The site on ribonuclease P protein subunit p14 posed a problem of mixed chemistry. Its exposed aromatic and aliphatic side chains lay among serines and basic residues, so a binder had to cover nonpolar surface without leaving polar groups buried and unpaired. The starting design was a 65-residue minibinder with two helices. All structures and outcomes here were computed, with no assay behind them.

Target sequence: MTNYYYIDISLVFPYSSDLEITPVYFKKSVMDAGYQLFGQTFTSVDVDLLKYNEKEKRAVLRVPQSHYVKLRSSLSFVHTYADEKCYFRVHKASPLLLSLQGDSRSCGF

Starting binder: MSEAEKRRKANEIVDYYDKEHQKIMDRLEELAKKGMSEEEFDEQWEKETNALFARAIADIREVLN

The two are predicted to dock like this:
């Protein structure tokens, strides 16, 4: 419990809303964000994609507690993906997975 | 400021706030042992961690800009 945090997060493309992002590419975009800011040391971080809604590009990530600040900071500075303008929107983060179920804005998990 | 210097400063900022975040977790885990409910734990974690993270992002943004 104390070793992981859970993040309810979306990748938003304001000018290209019809892009399809697979679960593999969604996780890659997260890992690339960490790599961009912190380099190779981020590539070994055990980030898991627990749930993914492809239509909304919205996921639940599981992140080691030791790398939460690094990852979440990295995500705040993402402005493009594949030359398209984008940003991450964090809806909720918690040490308790069940707490993310109370966010009813996206029922498509 | 060079890109290498920006990365170095961003790492320093993150290291500082990672330590501050660990202090928050240590305190909340002690409170949980003393009877804090899971709902109270989660609410306090979110409140304090979001506040800490907002400060971290502001500091990093200044370095990057």

The binder's first helix ran from target F38 past V69 and K70 to Y5. Its second ran back from target P95 and K92, across Y68 and R72, to F77. Each mutant was made from, and compared with, the best design up to that point, called the parent.

## Mutant 1: V14A

V14A, in the first helix, was predicted to bind much more tightly. Valine had rested against target F38, V69 and K70, and alanine kept F38 and K70. Nearby, binder N11 gained hydrogen bonds to target T41 and the F38 backbone, while binder D15 formed a salt bridge with target K70. The smaller side chain, which also favors helices, probably let these polar neighbors settle onto their partners. This mutant became the parent.

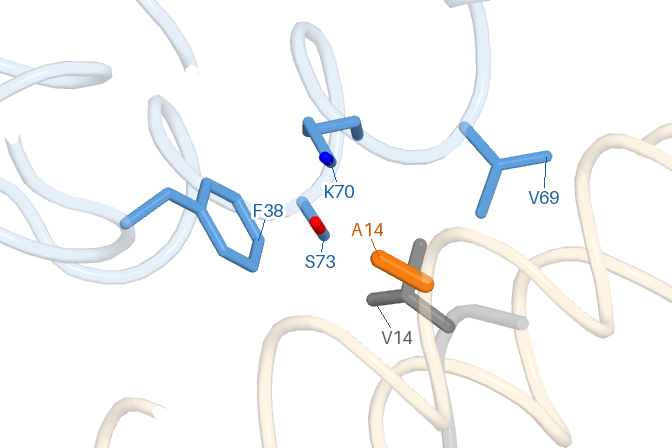
V14A beside target F38, V69, K70 and S73, with the old side chain gray, the new one orange and the target residues blue. Each close-up shows one of several predicted models, with close polar atoms joined by dashes; the text counts only contacts that most of the models share.

## Mutant 2: D18T

The replacement D18T was expected to enhance affinity. Aspartate had lain against target S66, H67 and V69 and hydrogen-bonded to the backbone of Y68, V69 and K70, whereas threonine only grazed target Q65, S66 and V69. Among other shifts, binder H21 gained contact with target Y68, and binder Q22 a hydrogen bond to target Q65. Burying the carboxylate may have cost more than its hydrogen bonds repaid. D18T was carried forward.

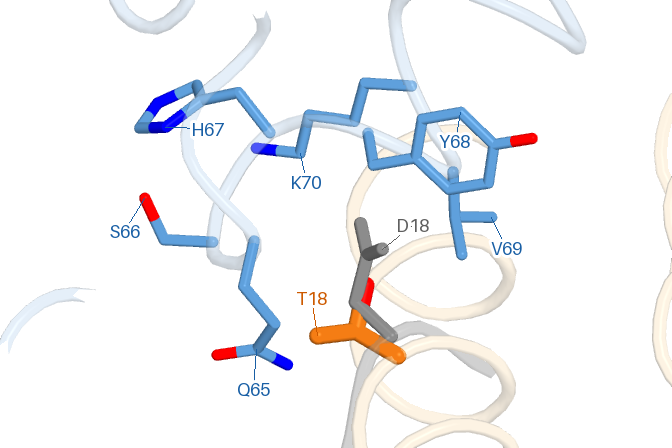
D18T with the target stretch from Q65 to K70.

## Mutant 3: I60S

In the second helix, I60S was predicted to impair binding severely. Isoleucine had spanned target L37 and F77, but serine reached only F77, and binder N11 lost its hydrogen bonds to target F38 and T41. A small polar group probably left this hydrophobic patch poorly covered, despite gains elsewhere. The parent kept I60.

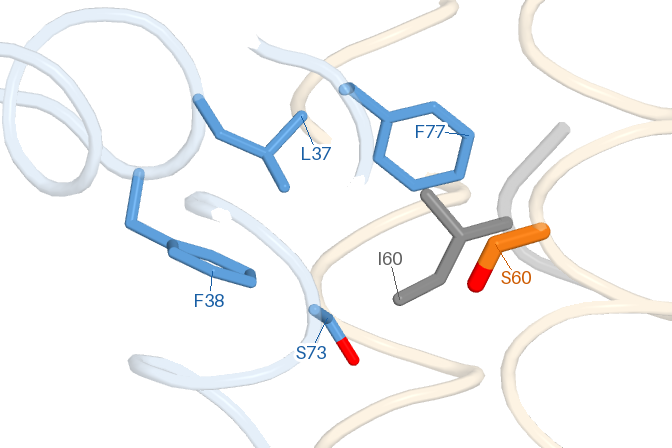
I60S among target L37, F38, S73 and F77.

## Mutant 4: N11I

N11I left predicted binding about the same and was not adopted. Isoleucine stayed against target F38 but could not make asparagine's hydrogen bonds to that residue's backbone or to target T41 and K70. Nonpolar contact with the ring may have compensated, or those bonds may have offered little over bonds to water.

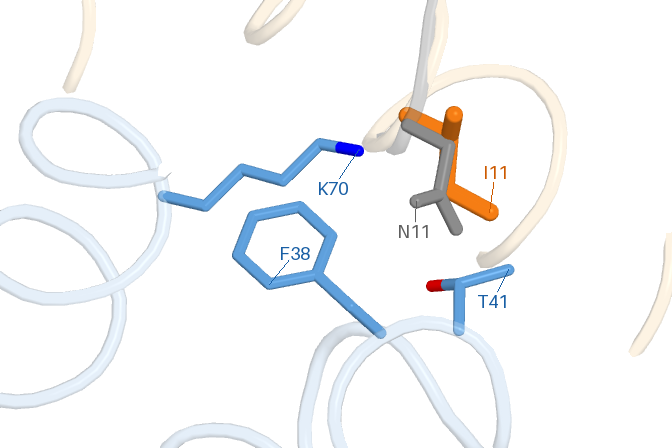
N11I near target F38, T41 and K70.

## Mutant 5: Y17R

The Y17R mutant was far less likely to bind, by the model, and was dropped. Both side chains merely brushed target V69, so direct contacts did not explain the result. Elsewhere, binder N11 lost its bond to target T41 and binder H21 its contact with target Y68. Tyrosine may have helped position the binder's own helices.

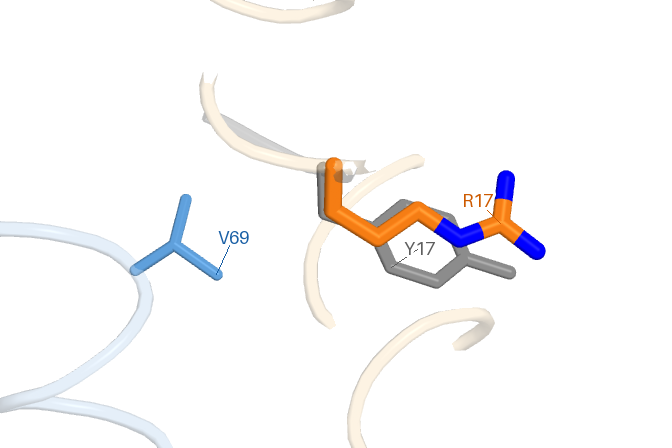
Y17R alongside target V69.

## Mutant 6: T18F

With T18F, the binder was predicted to bind more weakly. Phenylalanine leaned on target S66, while the contacts from binder H21 to target Y68 and from binder Q22 to target Q65, both gained with threonine, disappeared. Together with the aspartate result, this suggested that the position suited a small, uncharged side chain. T18 stayed.

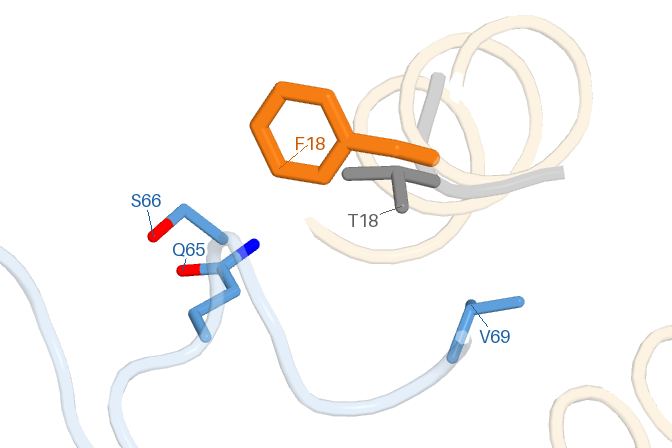
T18F with target Q65, S66 and V69.

## Mutant 7: E3A

No real change in affinity was expected from E3A. Neither glutamate nor alanine made a lasting contact with the target from the start of the first helix, which was consistent with a position outside the interface. The parent was unchanged.

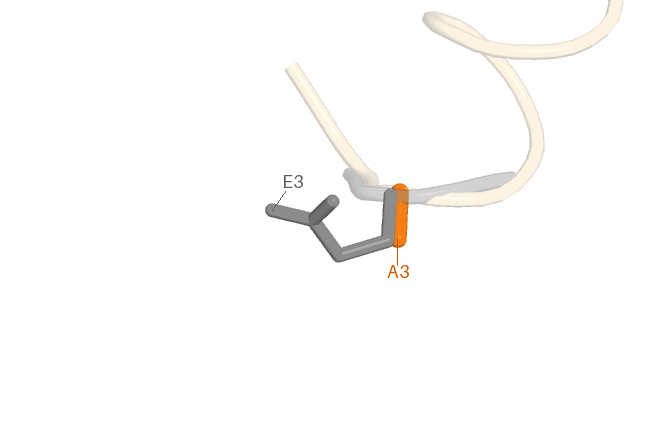
E3A, with no target residue near enough to be drawn.

## Mutant 8: D42Y

D42Y, in the second helix, was predicted to bind about as tightly as the parent. Aspartate had formed a salt bridge with target K92 and hydrogen bonds with target S94 and S99. Tyrosine exchanged these for packing against target P95, and binder E46 also lost its salt bridge to target K92. The nonpolar gain apparently balanced the polar losses, and the replacement was not kept.

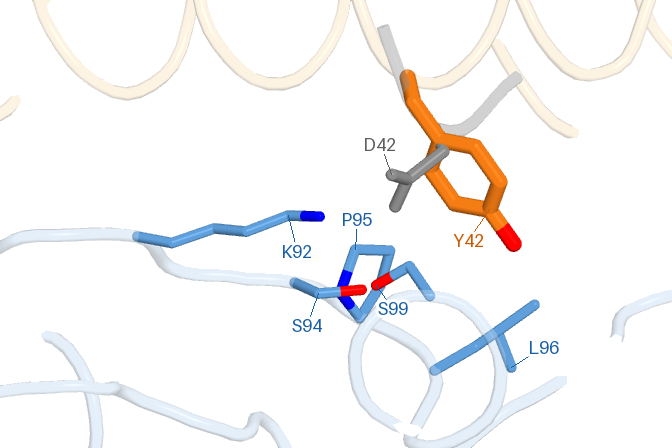
D42Y facing target K92, S94, P95, L96 and S99.

## Mutant 9: H21Y

A large reduction in affinity was expected from H21Y, in the first helix. Tyrosine retained histidine's contacts with target Y5 and Y68 and added V69. On the other helix, however, binder W45 lost target Y5, and binder D42 lost its links to target K92 and S94. The larger ring probably crowded the interface and shifted its neighbors. H21 was retained.

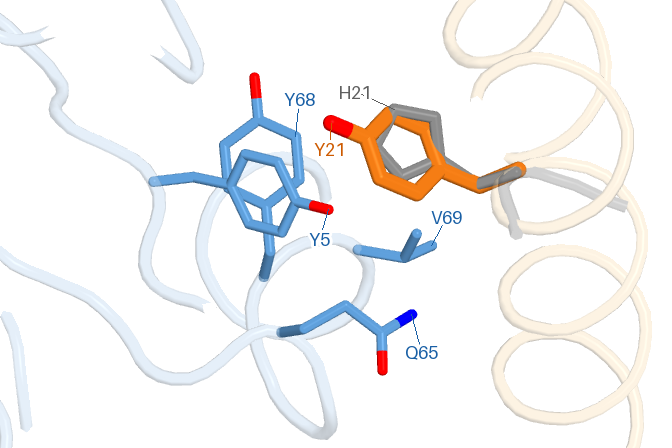
H21Y amid target Y5, Q65, Y68 and V69.

## Mutant 10: A10V

By the model, A10V was neither more nor less likely to bind. Valine added target L37 to alanine's contact with F38, but binder L64 lost its own contact with target L37, and binder Q22 its bond to target Q65. Packing seemed to have been redistributed rather than increased, and the parent kept alanine.

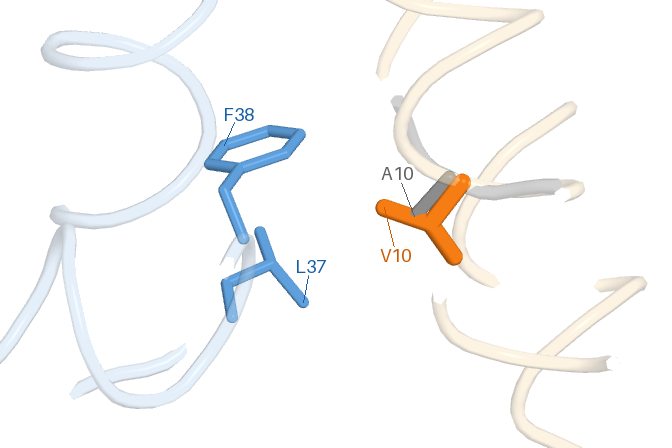
A10V next to target L37 and F38.

## Mutant 11: R7L

R7L was predicted to bind much more weakly and was discarded. Arginine had lain along target F38 and G39 and hydrogen-bonded to the backbone of target Q36, near a helix end. With leucine, the binder adopted a different pose that put this residue against target S66. Arginine may therefore have helped fix the binder's orientation, through a reach and a hydrogen bond that leucine could not supply.

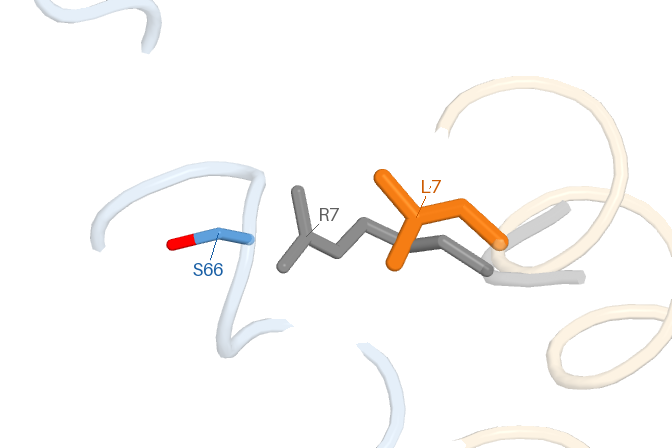
R7L with target S66, the old binder superimposed on the new pose.

## Mutant 12: D42L

The D42L replacement was predicted to improve binding. Leucine gave up aspartate's polar links to target K92, S94 and S99 and settled against target P95 and L96. Binder E38 also reached target L96, and binder I57 gained target S73. Unlike tyrosine, leucine engaged both nonpolar loop residues and left the salt bridge of binder E46 intact, which may explain their different outcomes. This mutant became the parent.

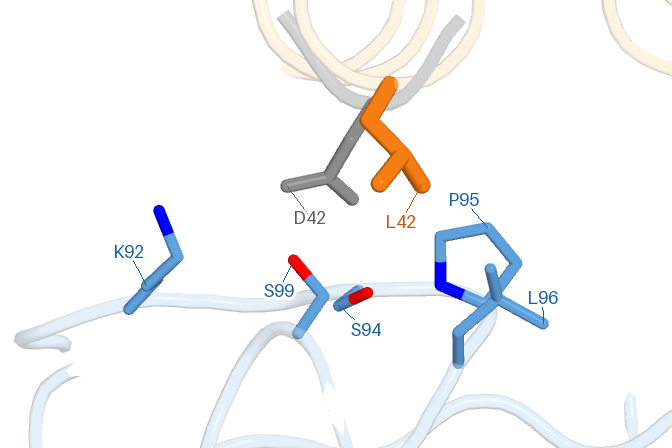
D42L facing target K92, S94, P95, L96 and S99.

## Mutant 13: K19P

K19P was expected to reduce affinity and was not carried forward. Neither residue made steady contact with the target, although binder W45 lost its packing against target Y68. Proline lacks the backbone hydrogen that a helix needs, so it probably distorted the first helix and disturbed the interface indirectly.

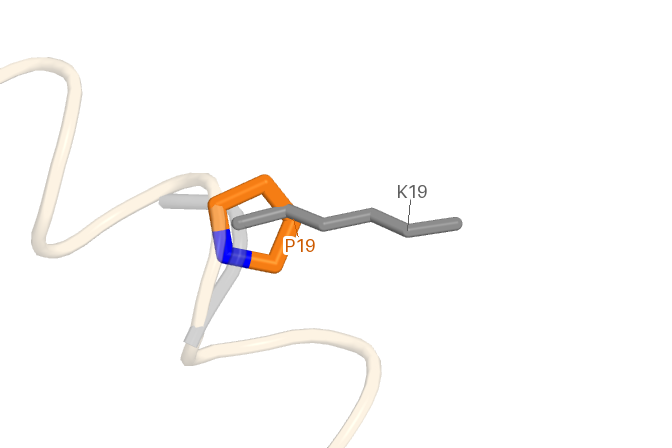
K19P, with no target residue within drawing distance.

## Mutant 14: F53M

The binder carrying F53M was predicted to bind more tightly. From the middle of the second helix, methionine preserved phenylalanine's contacts with target Y68, V69 and R72 and added S73. Binder T49 gained contact with target Y68 as binder W45 lost it. A flexible nonpolar chain may have followed this helical surface more closely than a rigid ring. F53M joined the parent.

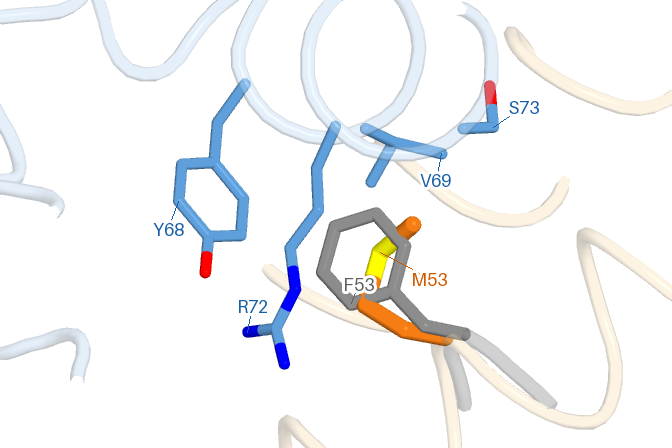
F53M against target Y68, V69, R72 and S73.

## Mutant 15: E46Q

Predicted binding was essentially unaffected by E46Q. Glutamate's salt bridge with target K92 gave way to a hydrogen bond from glutamine to the backbone of target A93. One polar interaction apparently stood in for the other, and E46 remained.

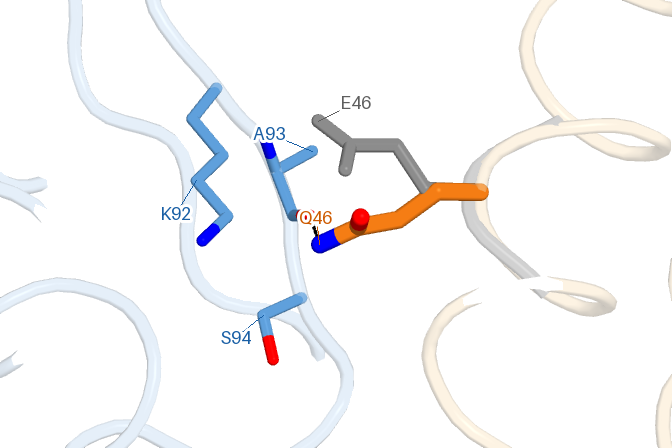
E46Q beside target K92, A93 and S94.

## Mutant 16: T49R

T49R made the binder far less likely to bind, by the model. Threonine had sat against target Y68, but the mutant could not be placed reliably on the target, so its contacts were unknown. A long, positive side chain may have been hard to accommodate near target Y68 and the like-charged R72. The parent kept T49.

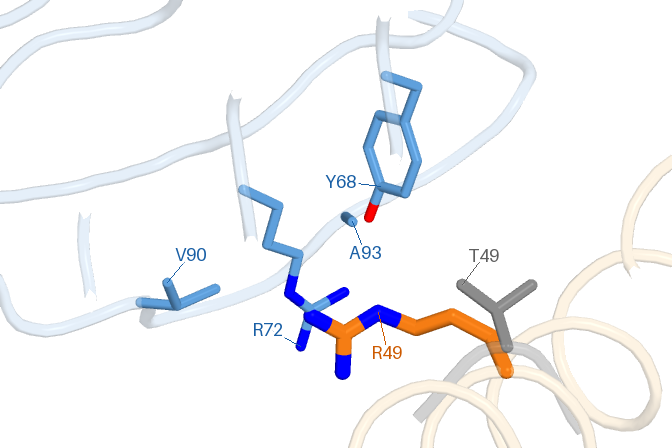
T49R overlaid on the parent's pose, with target Y68, R72, V90 and A93.

## What the predictions favored

The best design combined V14A, D18T, D42L and F53M. It was predicted to bind much more tightly than the starting binder, with a confidently modelled interface.

Final binder: MSEAEKRRKANEIADYYTKEHQKIMDRLEELAKKGMSEEEFLEQWEKETNALMARAIADIREVLN

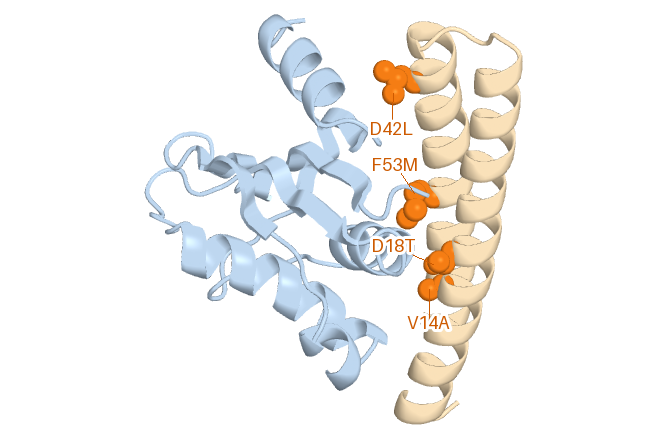
The final complex, with the target pale blue, the binder pale orange and the side chains that differ from the start as orange spheres.

On the binder's first helix, the predictions favored restraint in size. Alanine suited position 14, against target F38 and K70, with binder D15 pairing with that lysine. Threonine suited position 18, near target S66, and histidine was preferred to tyrosine at 21, against target Y5 and Y68. Arginine at 7, reaching the target Q36 backbone, and tyrosine at 17 were both worth keeping.

On the second helix, they favored nonpolar cover: leucine at 42 on target P95 and L96, methionine at 53 along target Y68 to S73, and isoleucine at 60 across target L37 and F77. Binder W45, I57 and L64 also lined the interface but were never varied. Positions 3, 10, 11 and 46 each tolerated the one replacement tried, even where hydrogen bonds or a salt bridge were lost.

The predictions argued against larger rings at binder positions 18 and 21, arginine at 17 or 49, leucine at 7, a small polar residue at 60, and proline within the first helix.